Mutating a nanobody against a Mur ligase domain

Target, a Mur ligase C-terminal domain-containing protein from Pseudomonadota: MTFVNDSKATNVDAAARSLALFPRVRWIVGGQLKDDGISALQSSLDPVVKAYAIGAQAMEVVRDLKGVEVEVCSDMATAVRSAAKESEPGDTVLLAPAAASFDAYGSFEERGEDFVAEVRKATR

Starting nanobody, numbered sequentially along the chain: QVQLQESGGGLVQAGGSLRLSCAASGSNFKIDIVGWYRQAPGKQRELVAVITKTKTNYADSVKGRFTISRDNAKNTVYLQMDSLRPEDTAVYYCNALTKGDDSPLYWGQGTQVTVSS

A model of the two together, with the target as the first chain:
């Protein structure tokens, strides 16, 4: 399995481009969503095996996405742990949040660093 | 229409326990997912625990101390908070999605929890 940090994907357009790069994605998504939510990503879900919603608006991710399994995770640690445990060969665990990071982090760089740290814990 | 009402907050000494309730009322609904959140002064609201039909998840900061549960007969979700610390001081909110497509996200009004040293 592969882990990809695209924490800089702070909006739906950036996340859509990231999702399109991989054939089988376990998608970590969420944070401070824009007012329109993430319903626009509905047409980008073909590669998504499962979504792992993080952050204060994780329930809005469940509300906005249809036809894909969404697990509400309370934080990055839970999301990475679940995605790593459930991964199959050929899966990509992708952090492409489609959201600003300020609900839990000082910057998207800090969010990306947290993802990397949790990946290191989950792959030991 | 669904309304959520939190109760059970209050003042408690460190090391103590509180049990919060999130009572859902309304007609012709089934709760699907319930989350408990907290917001401390000067901080962003954070998801603390979530319960679905098959799963519970917790933030690492509360794991082992907090337990989320549901009583379908009373249409109520609980957050049992044990070994409380001053940093658990916050307004606690519940929210919920109901079964079916296009459920709005319902929110309660919040209950204050204050943990003193």
């Amino acid at each position: 399995m592969t882990f990809v940090n695209d924490s800089k994907a702070t909006n739906v357009d950036a996340a859509a481009r990231s999702l399109a790069l991989f054939p089988r994605v376990r998608w970590i998504v969420g944070g401070q969503l824009k007012d329109d939510g993430i319903s626009a990503l509905q047409s980008s879900l073909d590669p998504v095996v499962k979504a792992y919603a993080i952050g204060a608006q994780a329930m809005e991710v469940v509300r906005d996405l249809k036809g894909v399994e969404v697990e509400v995770c309370s934080d990055m640690a839970t999301a990475v742990r679940s995605a790593a445990k459930e991964s199959e060969p050929g899966d990509t665990v992708l952090l492409a949040p489609a959201a600003a990071s300020f609900d839990a982090y000082g910057s998207f760089e800090e969010r990306g660093e947290d993802f990397v740290a949790e990946v290191r814990k989950a792959t030991r | 229409q669904v309304q959520l009402q939190e109760s059970g907050g209050g003042l408690v000494q460190a090391g103590g326990s509180l049990r919060l309730s999130c009572a859902a009322s309304g007609s012709n609904f089934k709760i699907d997912i319930v989350g408990w959140y907290r917001q401390a002064p000067g901080k962003q609201r954070e998801l603390v625990a979530v319960i679905t039909k098959t799963k519970t998840n917790y933030a690492d900061s509360v794991k082992g101390r907090f337990t989320i549960s549901r009583d379908n007969a009373k249409n109520t979700v609980y957050l049992q908070m044990d070994s409380l610390r001053p940093e658990d001081t916050a307004v606690y909110y519940c929210n919920a999605l109901t079964k079916g497509d296009d459920s709005p996200l319902y929110w309660g009004q919040g209950t204050q929890v204050t943990v003193s040293s």

All structures and effects on binding described here are computed predictions, and none has been measured.

1. What does L105H do in the nanobody's CDR3? It ranks far lower than the starting design, which remains the template, the best design so far. L105 lies against M59 and E60 on a target helix, whereas the histidine version has no reliable docking position. A polar ring is probably a poor substitute for leucine beside the greasy methionine.

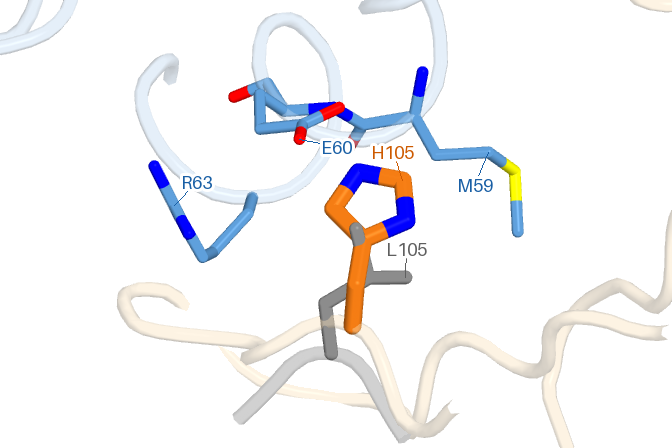
L105H is overlaid on the template pose near target M59, E60 and R63, with the old side chain gray, the new one orange and target residues blue. In every panel, a dashed line is a polar contact in that particular model; the discussion ignores those that don't recur across predictions.

2. How does L97R, also in CDR3, fare? Computed binding goes down sharply. L97 rests on target M59, V62 and R63, and with arginine the complex cannot be placed with confidence. The mutation likely fails by bringing a positive charge onto a hydrophobic patch next to the target's own arginine.

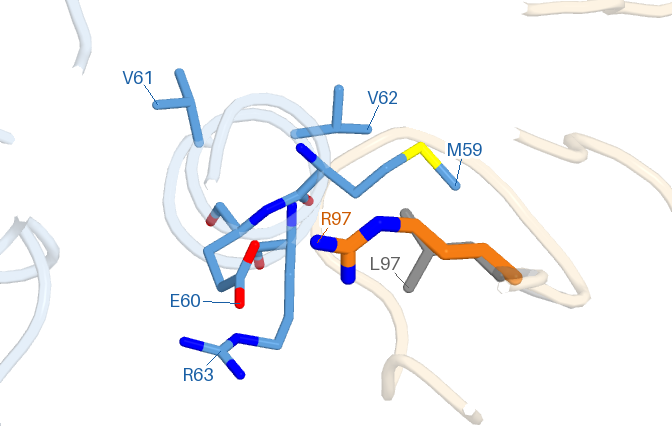
L97R is overlaid on the template pose beside target M59, V62 and R63.

3. What comes of V50T+L97I+D102E? The candidate is predicted to bind much more weakly, and no dependable pose emerges. In the template, V50 in CDR2 touches target V72, L97 covers the helix, and D102 forms a salt bridge with target K66. Each swap looks mild, but the added hydroxyl, altered branching and longer acid cannot be judged separately.

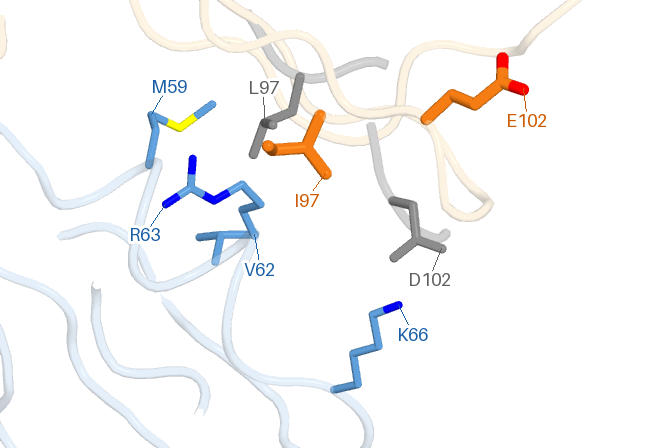
L97I and D102E are shown with target M59, V62, R63 and K66.

4. What happens with I33L in CDR1? It ranks lower. Isoleucine contacts both M59 and V62 of the target, while leucine keeps only M59. Since the two side chains are equal in size and similarly hydrophobic, shape seems to matter here.

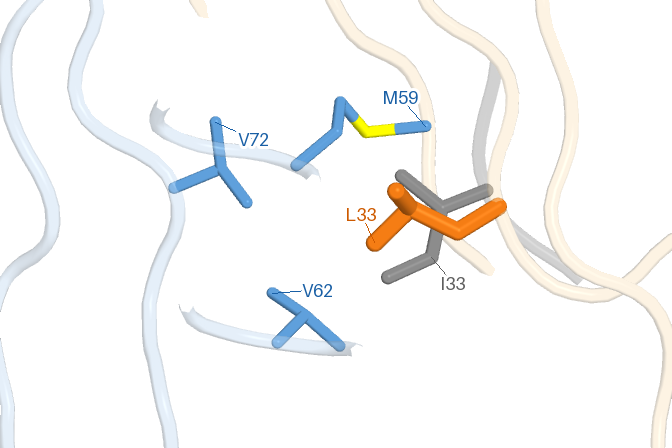
I33L is shown with target M59, V62 and V72.

5. Where does I33V+V50Y+N57D+L105Q land? It ranks far below the template and has no trustworthy pose. Three hydrophobic contact residues become smaller, bulkier or more polar. In CDR2, N57 hydrogen-bonds to target E71 and the V72 backbone, and aspartate can no longer donate such bonds from its side chain. Any of these changes could contribute.

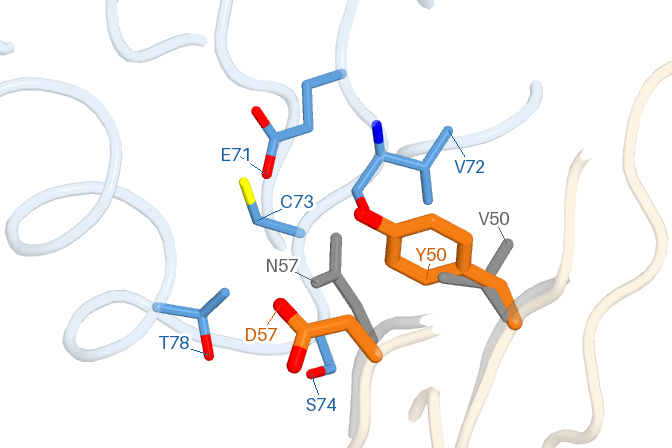
N57D and V50Y are overlaid on the template pose along target E71 to S74 and T78.

6. What is the effect of I33R? It is predicted to impair binding severely. The isoleucine's fit against target M59 and V62 gives way to an uncertain docking arrangement. A long, charged side chain presumably cannot settle on this nonpolar surface.

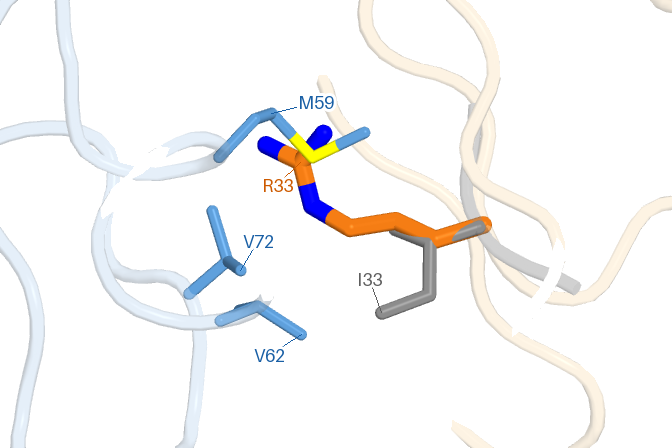
I33R is overlaid on the template pose near target M59, V62 and V72.

7. And L105D? Computed binding drops steeply, again without a reliable pose. Aspartate would remove the leucine's hydrophobic cover from target M59 and put a negative charge near target E60. Together with the histidine result, this suggests that position 105 needs a nonpolar side chain.

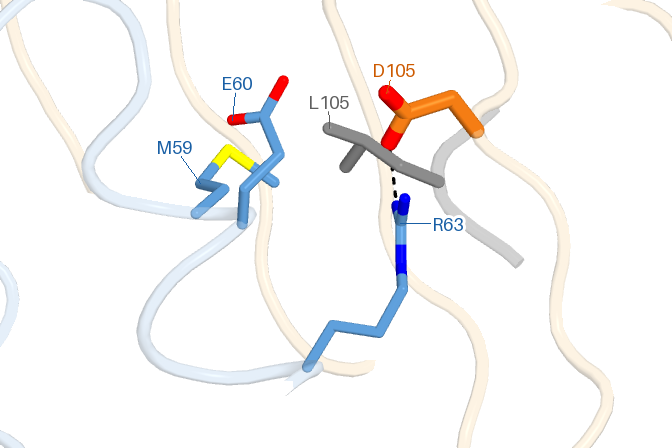
L105D is shown with target M59, E60 and R63.

8. What does V34I+T52Q+S103P+L105I bring? The combination is predicted to boost binding and becomes the template. In CDR2, T52 had no lasting contact, but Q52 hydrogen-bonds to the backbone of target V70 and V72 and lies against E71 and V72. A glutamine amide is well suited to such exposed strand backbone. I105 keeps target M59 and E60 and adds R63, while I34 and P103, like their predecessors, only graze the target. Elsewhere, nanobody I33 reaches target V72 and Y37 bonds to the target A56 backbone, although L97 loses M59 and nanobody D60 nears the like-charged target E118. Q52 and I105 are plausible contributors, but neither is tested alone.

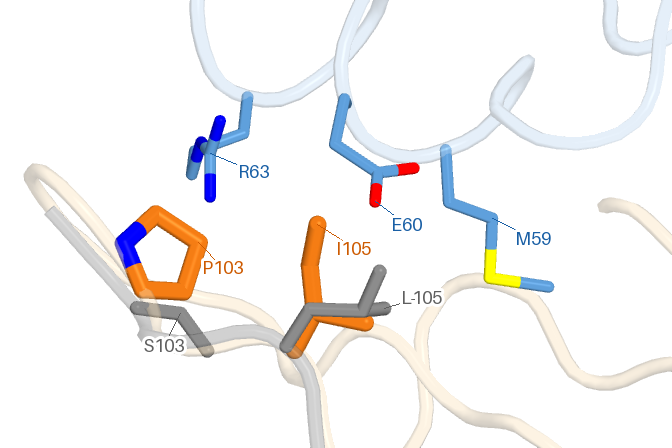
L105I and S103P are shown with target M59, E60 and R63.

9. How does I33P+G35R+K55R+A59F compare with this template? It is predicted to bind far more weakly, and its position on the target is unresolved. Proline replaces the isoleucine that spans target M59, V62 and V72. Large side chains replace nanobody G35 and A59, which only brush the target and may have little room. R55 keeps the charge with which K55 pairs with target E71 and E86, but its own effect is hidden among the others.

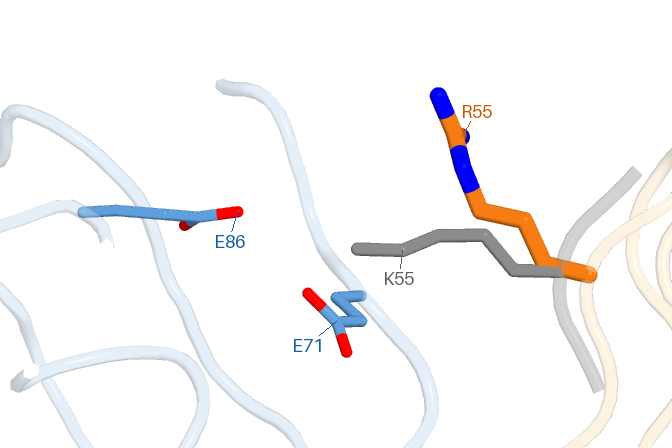
K55R is overlaid on the template pose with target E71 and E86.

10. What follows from I33N+K55R+N57S+L97R? The candidate ranks much lower and lacks a credible pose. L97R was already heavily penalized alone, and asparagine makes the hydrophobic position 33 polar. Serine may also be too short to reproduce the hydrogen bonds from N57 to target V72 and S74.

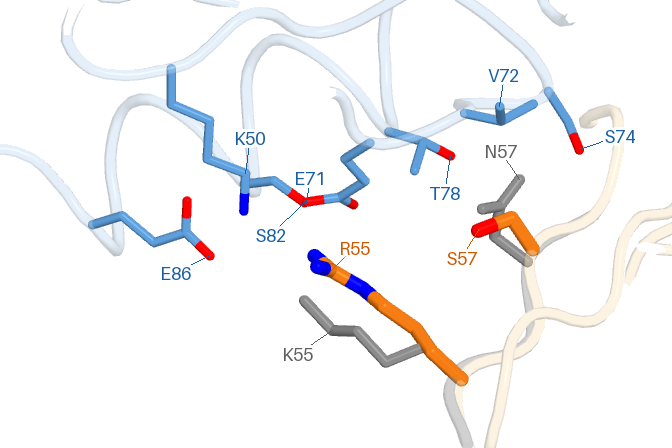
K55R and N57S are overlaid on the template pose with target residues including E71, V72, S74 and E86.

11. What does T54R change in CDR2? Computed binding goes up, and the mutation joins the template. Neither threonine nor arginine makes a persistent contact with the target. Neighboring K55 loses an unfavorable approach to target K50, but also its salt bridges with target E71 and E86. The contacts therefore offer no clear explanation for the gain.

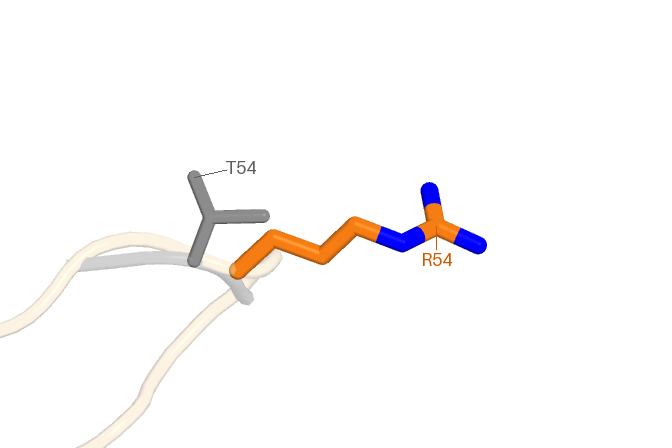
T54R is shown with no target residue close enough to be drawn.

12. How does V50N perform? It is predicted to diminish binding greatly. Valine packs against target V72, which asparagine scarcely reaches. Nearby contacts rearrange: nanobody N57 loses its backbone bond to target S74 and its packing on T78, while the Y58 backbone switches from target T78 to S74. New contacts from K55 to target E71 and from N57 to target C73 do not compensate. The small hydrophobic valine appears to keep CDR2 seated.

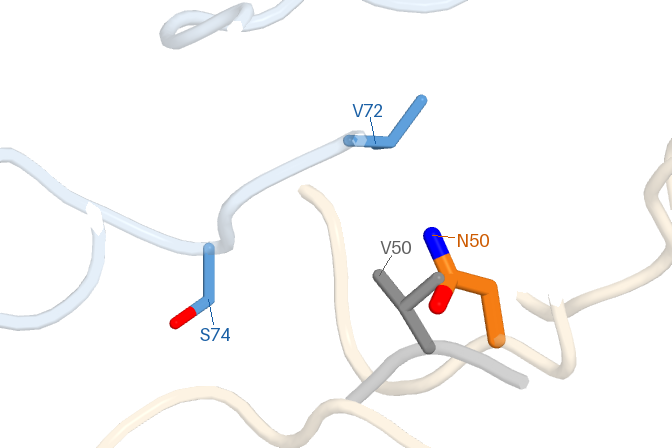
V50N is shown with target V72 and S74.

13. What is the result of Q52N+N57D+P103T+I105L? Computed binding falls a long way, and the pose shifts. The shorter N52 loses glutamine's bonds to the backbone of target V70 and V72. D57 bonds to target S74 and T78 but no longer to V72. T103 and L105 give up the packing on target R63, and nanobody D60 loses its salt bridge with target R81. With both the strand and helix contacts disturbed, no single mutation can be blamed.

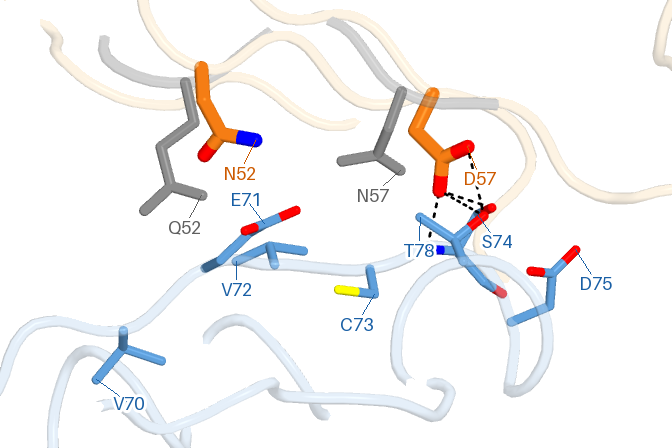
N57D and Q52N are shown along target V70 to D75 and T78.

14. How does V50N+Y58K+D102N turn out? It ranks far lower. N50 again makes little contact with target V72, and the backbone at position 58 again bonds to target S74 instead of T78. Nanobody I33 loses V72 and N57 loses some bonding to S74, while K55 regains target E71. Position 102 stays marginal to the interface. V50N could account for the drop, given its effect alone.

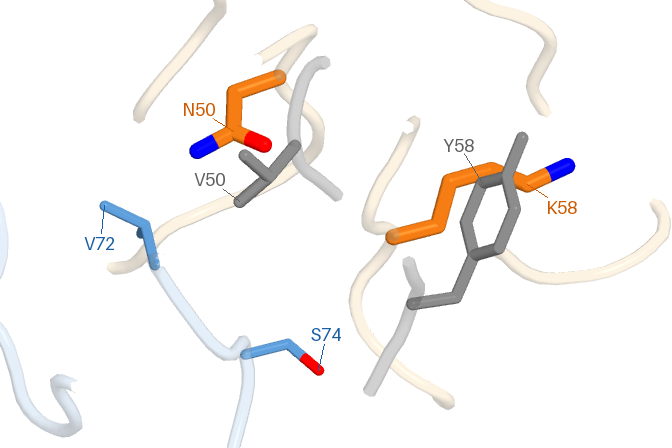
Y58K and V50N are shown with target V72 and S74.

15. What about I33V+G35A+V50W+I105P? The prediction is for much weaker binding, with no convincing pose. Valine shortens the side chain that spans target M59, V62 and V72, and tryptophan may crowd V72. Alanine adds bulk near target M59, and proline replaces the isoleucine lying on the helix. Staying hydrophobic is apparently not enough when size and shape change.

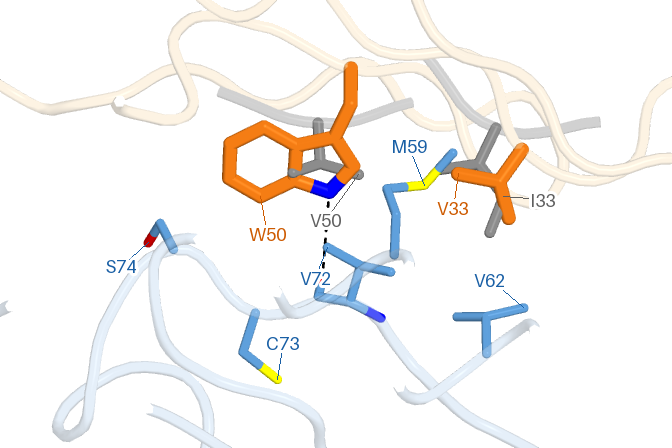
I33V and V50W are shown with target M59, V62, V72, C73 and S74.

16. What does I31L+K99L+D101G do? The candidate is predicted to bind more tightly and becomes the template. None of the old residues has a stable target contact, and among the new ones only L99 lightly touches target V62. Nanobody P104 now packs against target R63. Removing two charges and adding a glycine may let CDR3 settle against the helix, but the contacts explain little and the mutations are not separated.

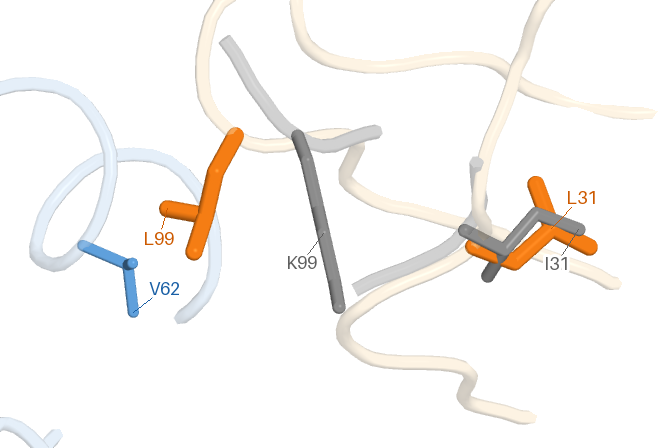
K99L and I31L are shown with target V62.

The best design overall carries I31L+V34I+T52Q+T54R+K99L+D101G+S103P+L105I. It ranks far higher than the start and has a confidently predicted interface.

Its sequence is: QVQLQESGGGLVQAGGSLRLSCAASGSNFKLDIIGWYRQAPGKQRELVAVIQKRKTNYADSVKGRFTISRDNAKNTVYLQMDSLRPEDTAVYYCNALTLGGDPPIYWGQGTQVTVSS

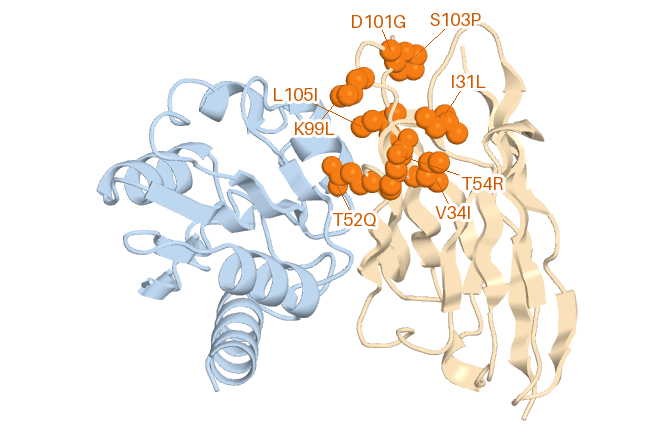
The whole final complex is shown with the target pale blue, the nanobody pale orange and the side chains that differ from the start as orange spheres.

What does this target want from a binder? The predictions favor closely fitting aliphatic side chains over target M59, V62 and V72: isoleucine at nanobody position 33, valine at 50, leucine at 97, and isoleucine or leucine at 105. In the best design, I105 and P104 also lie against target R63.

Along the target's strand and the loop after it, the predictions favor neutral hydrogen-bonding groups. Nanobody Q52 meets the backbone of V70 and V72, and N57 meets V72 and S74, though both were changed only alongside other mutations. Around this core, the nanobody's Y37 bonds to target A56, its Y58 backbone bonds to target T78, and its D60 pairs with target R81.

The clearest things to avoid are charged or polar residues at nanobody positions 33, 50, 97 and 105, and even the change to leucine at 33 is disfavored. Aromatic bulk at 50 and proline at 33 or 105 are suspect, but appear only in combinations. Positions with little direct contact, such as 54 and the group of 31, 99 and 101, leave more room to raise predicted binding.